# Antibody Fv substitutions against a carboxypeptidase regulatory-like domain-containing protein

Target, a carboxypeptidase regulatory-like domain-containing protein (possibly a single domain of it): MVLKINIKEKVTEKPIQFVLVRIENMTESYIDDTDLYGVAEFKDIRDGKYNIKIRSKNYRPFTEKMYLSRDSIVNIKLQKAFD

Starting heavy and light chains, each numbered sequentially: VH: QVQLVQSGAEVKKPGASVKVSCKASGYTSTTYLTNWVRQAPGQGLEWMGWISSRHGSTDYAQKVQGRVTMTADTSTSTAYMDLRSLRSDDTAVYYCARHLDRQPPGGLDVWGQGTTVTVSS VL: DIVMTQTPLSLSVTPGQPASISCKSSQSLLDSGGDIYLYWYLQKPGQPPQLLIYEASNRASGVPDRFSGSGSGTDFTLKISRVEAEDVGIYYCMQWLYVPPTFGQGTKVEIK

This is the structural model for those sequences.
Amino acid sequence: MVLKINIKEKVTEKPIQFVLVRIENMTESYIDDTDLYGVAEFKDIRDGKYNIKIRSKNYRPFTEKMYLSRDSIVNIKLQKAFD
Amino acid sequence: QVQLVQSGAEVKKPGASVKVSCKASGYTSTTYLTNWVRQAPGQGLEWMGWISSRHGSTDYAQKVQGRVTMTADTSTSTAYMDLRSLRSDDTAVYYCARHLDRQPPGGLDVWGQGTTVTVSS
Amino acid sequence: DIVMTQTPLSLSVTPGQPASISCKSSQSLLDSGGDIYLYWYLQKPGQPPQLLIYEASNRASGVPDRFSGSGSGTDFTLKISRVEAEDVGIYYCMQWLYVPPTFGQGTKVEIK
């Protein structure tokens, strides 16, 4: 299945470019970075429960658990790191 | 078997540049995050930055920000670290490191053999 | 940046005896999902680092069960139940909840 993740800054709602997104569970791990429009895309992922993890210098660590069973678009807003 | 193989040792003068390569083999996927970590003689490990092979996203440690460029060539499965304006305190062993393909996540699972860079006048 | 503090910095151990290494982080390494982003590495003499423990307590593939990790929040421990000659080297903790990832100073383990 195909998963698209749109990432925006929480306050400004501007796209966050070139940020790493990891999607993983006990048996699977997928990594992509966001493009110029703040979009990361994952192709050929298996159905299952995943942790969506985003780690960036400028934003607070983000982790969310999600069950994925079909082609999906997920919208995520990141909070800027302290100060 | 999964391996990261780095380019050979370098001796440089202050003010020069060095470019270290890291070739991946035994992987079944081409999309990876390559980290660079260095170790000065008798010192601990220091993270320098990372490069994504998909869109070329990078993040650099503040200590080397402005002096380092990390790139990747997906056609050859090779990542590069270019450190410019070398100083004597850049003398170190430089490692590349990645997580394993299709395995439970575990930080930096696979490390290259290291590349010794010596900066001396 | 997150400061990782290891103690002791050096250990001299009689073969077959236990060893214990402490790692403290300047901030909690527990994320909102309940996962802990603390990793242990061993660097044997003349070798690159190798992963021993991921997510505070899980042994990496091929790591003997004499190695165990524990801890939560900011305080973490690596234990070796019976030190063997092949365990000699420098042990590092690392955090990767925050960017940049940061390492402890290292703990050198030697055999008496």
């Amino acid at each position: 299945m195909v998963l698209k993740i749109n990432i925006k800054e929480k306050v400004t709602e501007k796209p966050i470019q070139f940020v790493l997104v990891r999607i993983e569970n006990m048996t699977e791990s997928y990594i992509d970075d966001t493009d110029l429009y703040g979009v990361a895309e994952f192709k050929d992922i298996r159905d299952g429960k995943y942790n969506i993890k985003i780690r960036s210098k400028n934003y607070r660590p983000f982790t969310e658990k999600m069950y994925l069973s079909r082609d999906s678009i997920v919208n995520i807003k990141l909070q800027k790191a302290f100060d | 078997q999964v391996q990261l193989v780095q380019s050979g040792a370098e001796v440089k003068k202050p003010g020069a540049s060095v470019k270290v390569s890291c070739k991946a083999s035994g992987y079944t996927s081409t999309t990876y995050l390559t980290n660079w970590v260095r170790q000065a003689p008798g010192q601990g490990l220091e993270w320098m930055g990372w490069i994504s092979s998909r869109h070329g996203s990078t993040d650099y440690a503040q200590k080397v920000q402005g002096r380092v460029t990390m790139t990747a060539d997906t056609s050859t499965s090779t990542a590069y670290m270019d450190l410019r304006s070398l100083r004597s305190d850049d003398t170190a062993v430089y490692y590349c490191a990645r997580h394993l393909d299709r395995q439970p996540p575990g930080g930096l699972d696979v490390w290259g053999q290291g590349t010794t860079v010596t900066v001396s006048s | 940046d997150i400061v990782m503090t290891q103690t002791p910095l050096s250990l001299s151990v009689t073969p077959g005896q236990p060893a214990s290494i402490s790692c403290k982080s300047s901030q909690s390494l527990l994320d909102s999902g309940g996962d802990i982003y603390l990793y242990w590495y061993l660097q044997k003499p003349g070798q690159p680092p190798q992963l021993l423990i991921y997510e505070a307590s899980n042994r990496a593939s091929g790591v003997p069960d004499r190695f165990s990790g524990s801890g939560s929040g900011t305080d973490f421990t690596l234990k070796i139940s019976r030190v063997e000659a092949e365990d000699v080297g420098i042990y590092y903790c690392m955090q990767w909840l925050y960017v940049p990832p940061t390492f402890g100073q290292g703990t050198k383990v030697e055999i008496k």

Every structure and binding effect described here is computed rather than measured.

## CDR-H1 and CDR-H2

In the first trial, heavy S52D likely disfavors complex formation, and strongly. Heavy Ser52, in CDR-H2, rests against target Asp33 and hydrogen-bonds to it. The variant cannot be placed reliably, but setting one carboxylate beside another plausibly turns that attraction into repulsion. The starting sequence remains the working design.

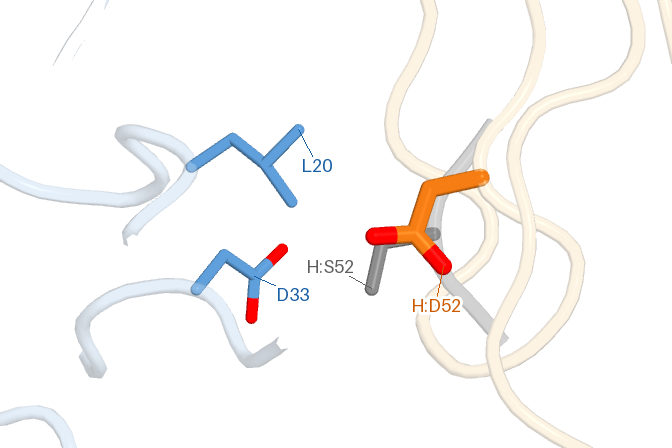
Heavy S52D is shown with the old side chain gray, the new one orange, and target Leu20 and Asp33 blue. Only one of the repeated predictions is pictured each time, with dashes for its possible hydrogen bonds; the text follows the consensus of the predictions, so the two can differ.

Once heavy L33W is in the sequence, predicted affinity is far lower. Heavy Leu33, in CDR-H1, makes a hydrophobic contact with target Leu20. No dependable structure emerges with tryptophan, whose indole may be too large for a space that suits leucine. Leucine stays.

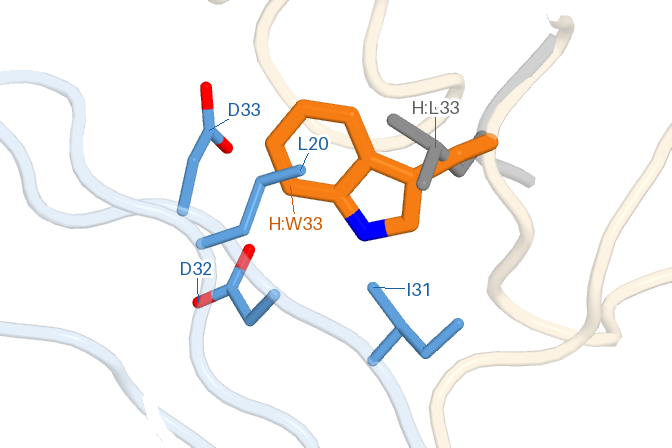
Heavy L33W is overlaid on the earlier pose, with target Leu20, Ile31, Asp32 and Asp33.

Under heavy G56N, modelled affinity hardly moves. Heavy Gly56, in CDR-H2, only grazes target Asp33, and asparagine finds no lasting partner. Neighboring heavy Ser57 stops packing against target Asp33, apparently at little cost. The substitution is not retained.

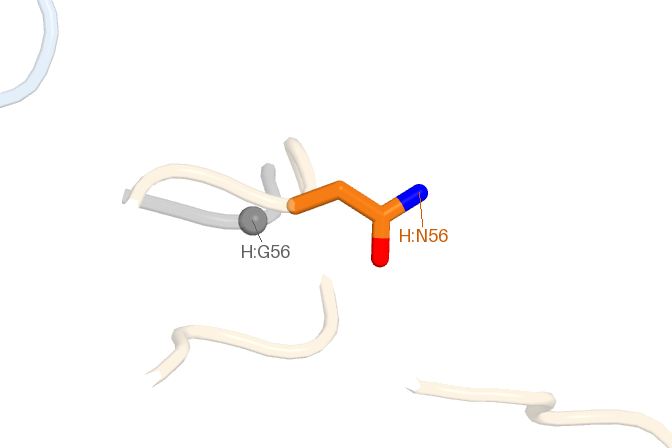
Heavy G56N is shown with no target residue near enough to draw.

## CDR-L1 and CDR-H3

Light G33A is predicted to be favorable for binding the target. In CDR-L1, glycine just brushes target Lys65, whereas alanine packs against it. Elsewhere, heavy His99 and Gln103 gain hydrogen bonds to target Ser29, and heavy Arg102 to the target Asp44 backbone, while heavy Asp59 loses its salt bridge to target Lys57. The benefit could come from the added methyl group or from these distant adjustments. Light G33A enters the working design.

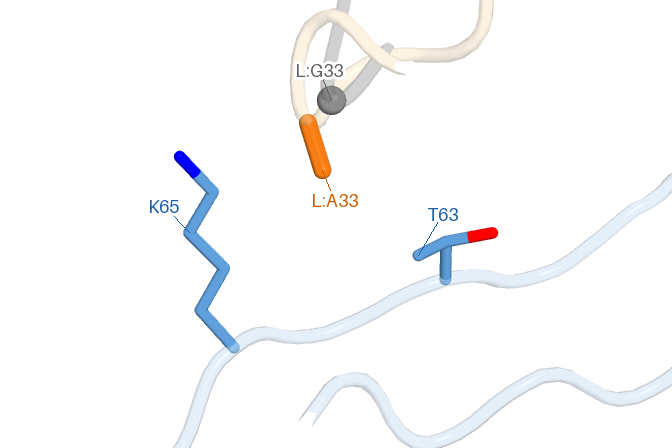
Light G33A is shown with target Thr63 and Lys65.

Our model estimates that heavy R102Q greatly diminishes binding. Heavy Arg102, in CDR-H3, pairs backbone to backbone with target Ser29, lies against target Tyr30, and hydrogen-bonds to the backbone of target Lys43 and Asp44. The variant's placement is uncertain, but the shorter, neutral glutamine probably cannot span these partners. Arginine is kept.

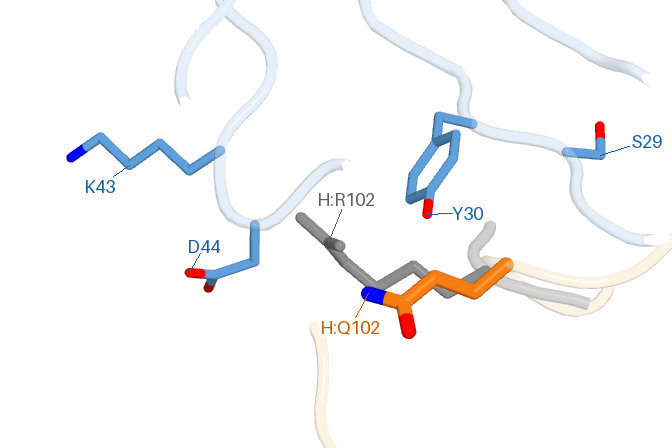
Heavy R102Q is shown with target Ser29, Tyr30, Lys43 and Asp44.

For heavy H99D, the computed consequence is that binding improves. Histidine at this CDR-H3 position hydrogen-bonds to target Ser29 and touches target Ile31; aspartate instead forms a salt bridge with target Arg22. That charge pairing appears to outweigh both the old contacts and the lost backbone bond between heavy Gln103 and target Ser29. Heavy H99D joins light G33A in the working design.

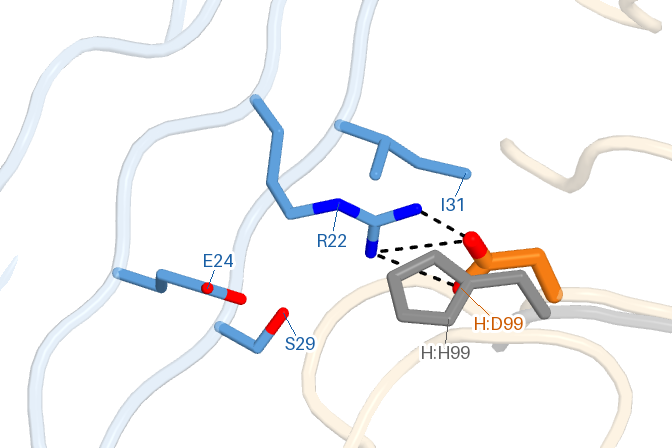
Heavy H99D is shown with target Arg22, Glu24, Ser29 and Ile31.

Heavy D101R likely disfavors complex formation. Heavy Asp101, also in CDR-H3, packs against target Ile31 and hydrogen-bonds to its backbone, while arginine merely skims target Arg22, Glu24 and Ser29. Adjacent heavy Arg102 loses its hold on target Ser29, Tyr30 and Lys43, suggesting that the long cationic side chain unsettles the loop. The working design is unchanged.

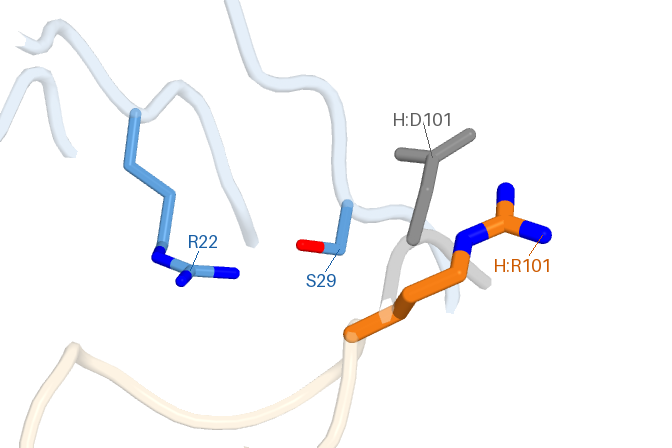
Heavy D101R is shown with target Arg22 and Ser29, the old binder overlaid on the new pose.

With heavy D101W in the sequence, affinity is expected to be far lower. Tryptophan replaces the compact hydrogen-bond acceptor beside target Ile31 with a bulky ring system. Crowding is a reasonable inference, although there is no trustworthy structure to confirm it. Aspartate stays.

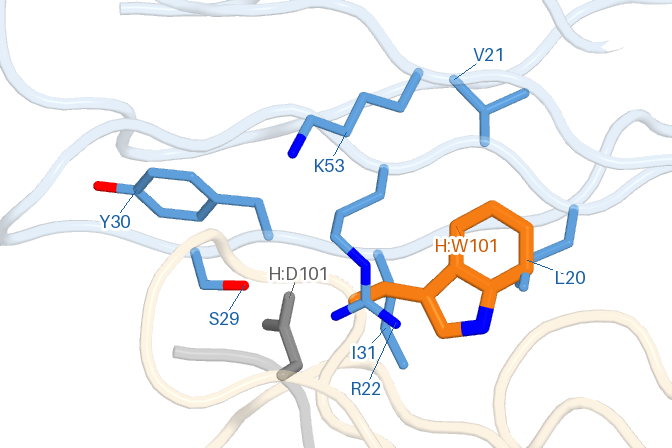
Heavy D101W is overlaid on the earlier pose, with target residues including Leu20, Arg22, Ser29 and Ile31.

Under heavy D99G, predicted affinity moves sharply downward. Glycine gives up the salt bridge to target Arg22 and makes no stable contact of its own. Hydrogen bonds from heavy Asp101 to target Ile31, heavy Arg102 to target Lys43, and light Asp35 to target Asn51 also disappear, and new contacts by heavy Gln103 and Pro105 do not compensate. Added loop flexibility may compound the loss of charge. Heavy Asp99 is kept.

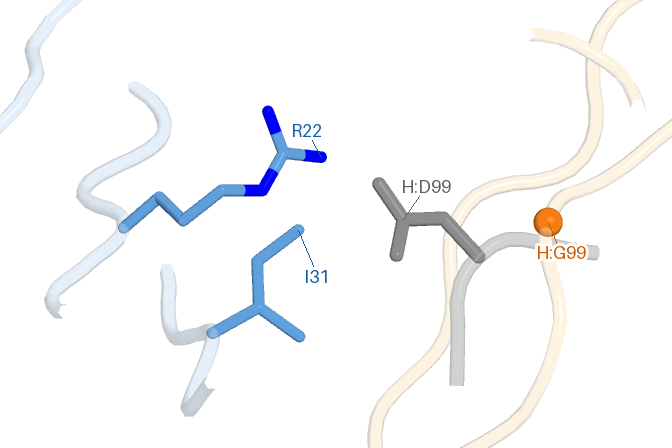
Heavy D99G is shown with target Arg22 and Ile31.

Heavy D101S is computed to be unfavorable for binding. Serine preserves the packing against target Ile31 but not the hydrogen bond to its backbone, and heavy Arg102 releases target Lys43. Small size alone thus seems insufficient, and the working design keeps the carboxylate.

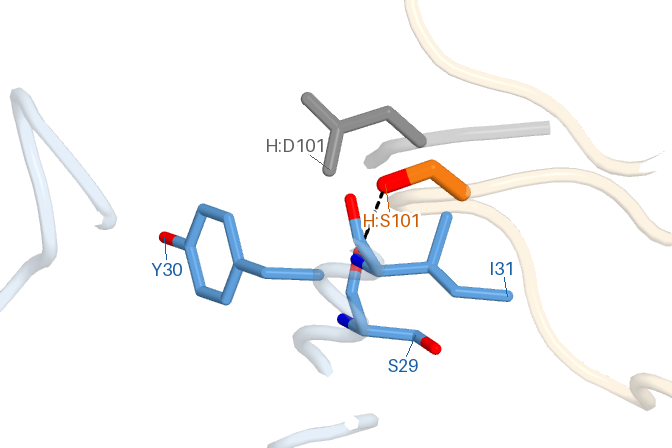
Heavy D101S is shown with target Ser29, Tyr30 and Ile31.

## Loops facing target Ser29 to Asp35 and Lys65

Our model estimates that heavy H55Y diminishes binding. Both rings at this CDR-H2 position lie against target Phe18, Asp33, Thr34 and Asp35, but the hydrogen bonds to target Asp33 form only with histidine. Heavy Arg54 gains a bond to the target Glu41 backbone, while heavy Arg102 loses its bond to target Lys43. The missing polar contacts probably explain the decline, and tyrosine is not adopted.

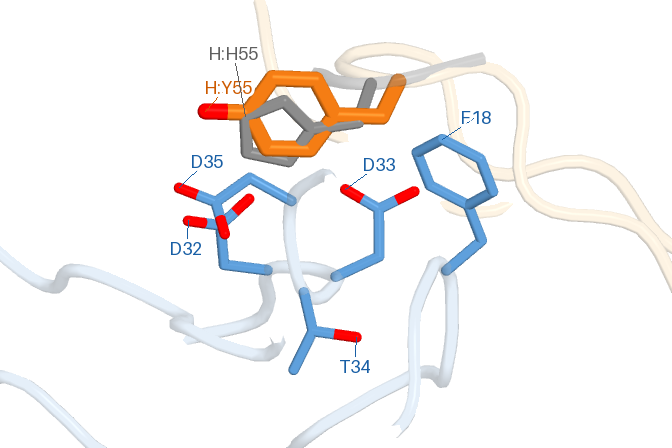
Heavy H55Y is shown with target Phe18 and Asp32 through Asp35.

For the reversion light A33G, the prediction is that binding roughly holds. In the working design, light Ala33 now only lightly contacts target Asn51, Thr63 and Lys65; glycine offers a backbone hydrogen bond to that lysine instead. The methyl group therefore seems dispensable in this background, despite the earlier gain. With no advantage to reverting, alanine stays.

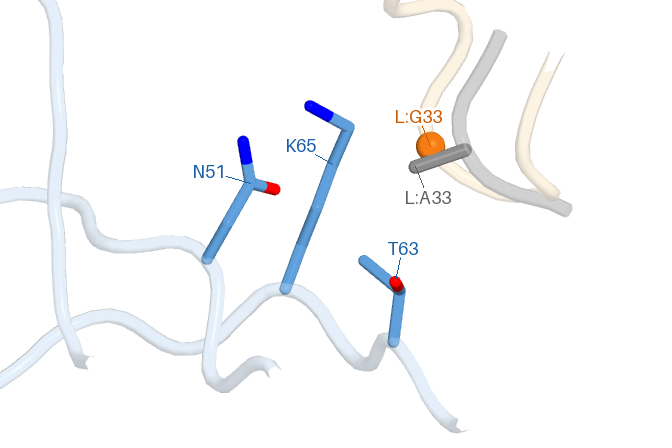
Light A33G is shown with target Asn51, Thr63 and Lys65.

Heavy T31W likely works against formation of the modelled complex. Heavy Thr31, in CDR-H1, sits against target Ile31, and tryptophan extends this contact to target Asp32. Light Glu55 gains a salt bridge to target Lys53, but heavy Ser57 loses its backbone hydrogen bond to target Asp33. The larger side chain may gain surface at the expense of CDR-H2 alignment. Threonine is retained.

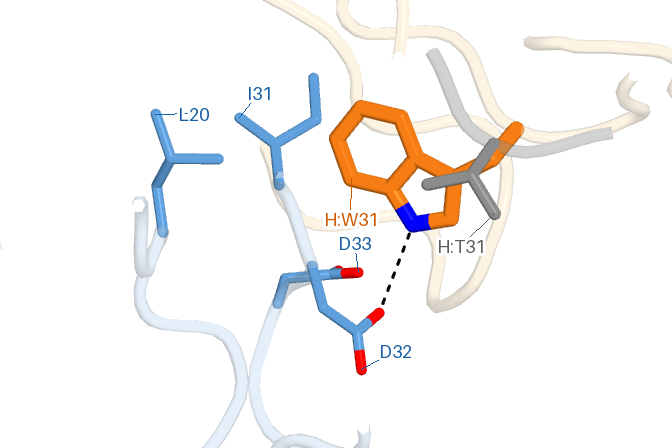
Heavy T31W is shown with target Leu20, Ile31, Asp32 and Asp33.

Once heavy R102W is present, computed affinity is far lower. As with glutamine, no reliable binding geometry results. An indole might pack against target Tyr30, but it is unlikely to reproduce arginine's hydrogen bonding to the backbone of target Lys43 and Asp44. Arginine again stays.

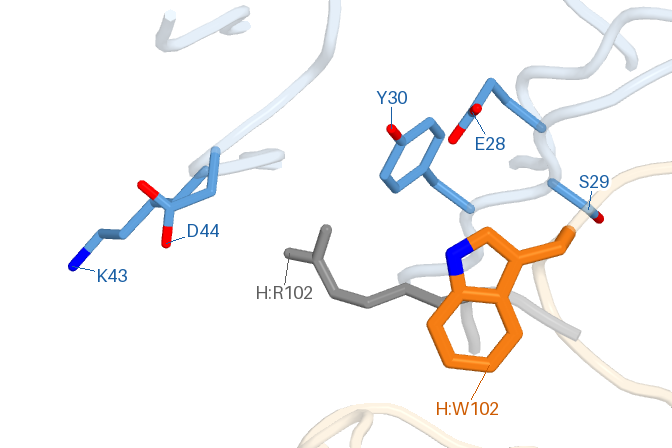
Heavy R102W is overlaid on the earlier pose, with target Glu28, Ser29, Tyr30, Lys43 and Asp44.

Under heavy H55R, predicted affinity moves upward. Arginine packs against target Phe18, Asp33 and Asp35 and, unlike tyrosine, preserves the hydrogen bonds to target Asp33. Its positive charge plausibly suits this acidic strand, although it forms no salt bridge here. Elsewhere, heavy Pro104 gains packing with target Met26 and Glu28, and light Glu55 replaces light Asp35 in pairing with target Lys53. Heavy Asp101 and Arg102 lose their bonds to target Ile31 and Lys43, respectively, so the net gain may not be purely local. Heavy H55R is carried forward.

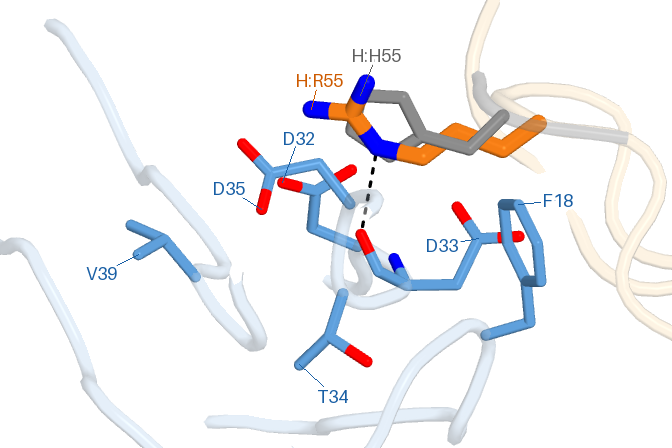
Heavy H55R is shown with target Phe18, Asp32 through Asp35, and Val39.

## CDR-H3 along target Arg22 to Ile31

Heavy D99R is predicted to be unfavorable. Arginine forms a salt bridge with target Glu24 but presses a like charge against target Arg22, the aspartate's former partner. Heavy Arg102 loses its backbone pairing with target Ser29, and heavy Pro104 leaves target Thr27 and Glu28. Repulsion and loop displacement seem to outweigh the gains, which include hydrogen bonds to target Lys57. Aspartate is kept.

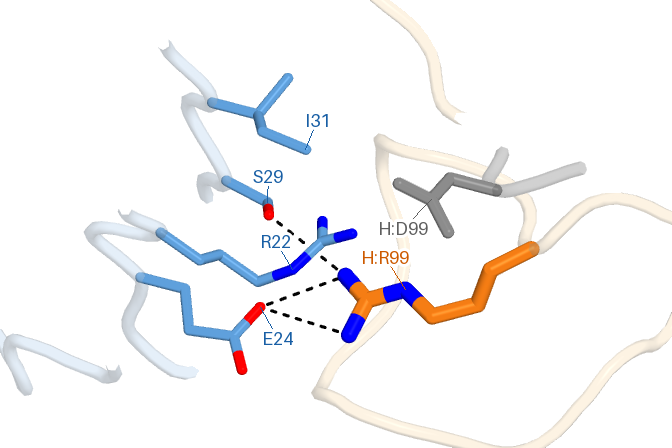
Heavy D99R is shown with target Arg22, Glu24, Ser29 and Ile31.

Our model estimates that heavy D101F severely diminishes binding. Heavy Asp101 has no persistent target contact in the working design, whereas phenylalanine packs against target Arg22 and Ile31, and new salt bridges appear elsewhere. However, heavy Arg102 loses its backbone bond to target Ser29, and heavy Pro104 lifts off target Met26 and Thr27. Aspartate may matter chiefly by permitting the loop shape that its neighbors need, and it is retained.

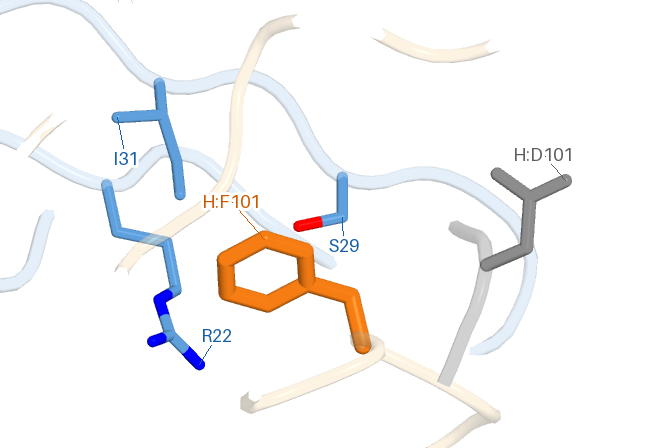
Heavy D101F is shown with target Arg22, Ser29 and Ile31, the old binder overlaid on the new pose.

For heavy Q103S, the modelled result is that binding worsens. Heavy Gln103, in CDR-H3, makes only glancing contact with target Thr27 and Ser29, and serine makes none that lasts. These contacts do not explain the decline. Glutamine stays.

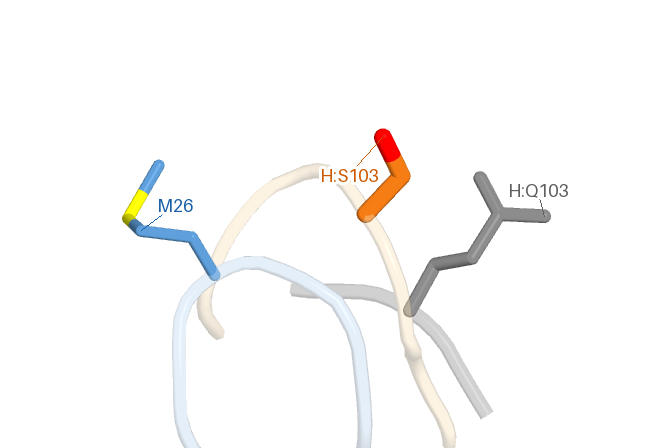
Heavy Q103S is shown with target Met26, the old binder overlaid on the new pose.

## The whole interface

The best design combines heavy H99D+H55R with light G33A. It is predicted to bind far better than the starting design, and its interface is modelled with confidence.

Final design: VH: QVQLVQSGAEVKKPGASVKVSCKASGYTSTTYLTNWVRQAPGQGLEWMGWISSRRGSTDYAQKVQGRVTMTADTSTSTAYMDLRSLRSDDTAVYYCARDLDRQPPGGLDVWGQGTTVTVSS VL: DIVMTQTPLSLSVTPGQPASISCKSSQSLLDSAGDIYLYWYLQKPGQPPQLLIYEASNRASGVPDRFSGSGSGTDFTLKISRVEAEDVGIYYCMQWLYVPPTFGQGTKVEIK

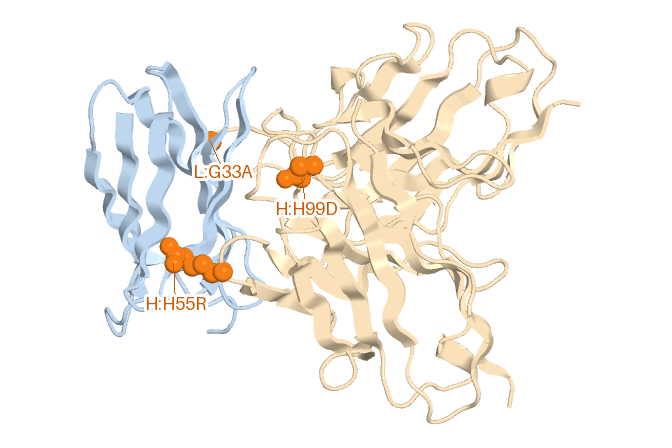
The final complex is shown with the target pale blue, the binder pale orange, and side chains that differ from the start as orange spheres.

Against the acidic strand from target Asp32 to Asp35, the predictions favor hydrogen-bond donors and positive charge: a small neutral donor at heavy Ser52, and arginine at heavy 55 to combine packing with backbone hydrogen bonds. Heavy Arg54 and Ser57 also engage this strand, though neither is varied here. Target Leu20 and Ile31 appear best met by modestly sized side chains, heavy Leu33 and Thr31.

In CDR-H3, the predictions favor an acid at heavy 99 opposite target Arg22, and arginine at heavy 102 along target Ser29 and Tyr30. Heavy Asp101 and Gln103 are preferred to every replacement tried, despite their sparse final contacts, and heavy Pro104 covers the target loop from Met26 to Glu28.

On the light chain, position 33 accepts alanine or glycine. Light Asp31, Asp35 and Glu55 pair with target Arg55, Lys65 and Lys53, respectively, while light Tyr37 and Leu97 to Val99 add packing and hydrogen bonds; these roles rest on the modelled structure alone.

The predictions disfavor an acid at heavy 52, tyrosine at heavy 55, glycine or arginine at heavy 99, and large aromatic side chains at heavy 31, 33, 101 or 102. Extra local contact tends not to improve predicted binding when nearby backbone hydrogen bonds are lost with it.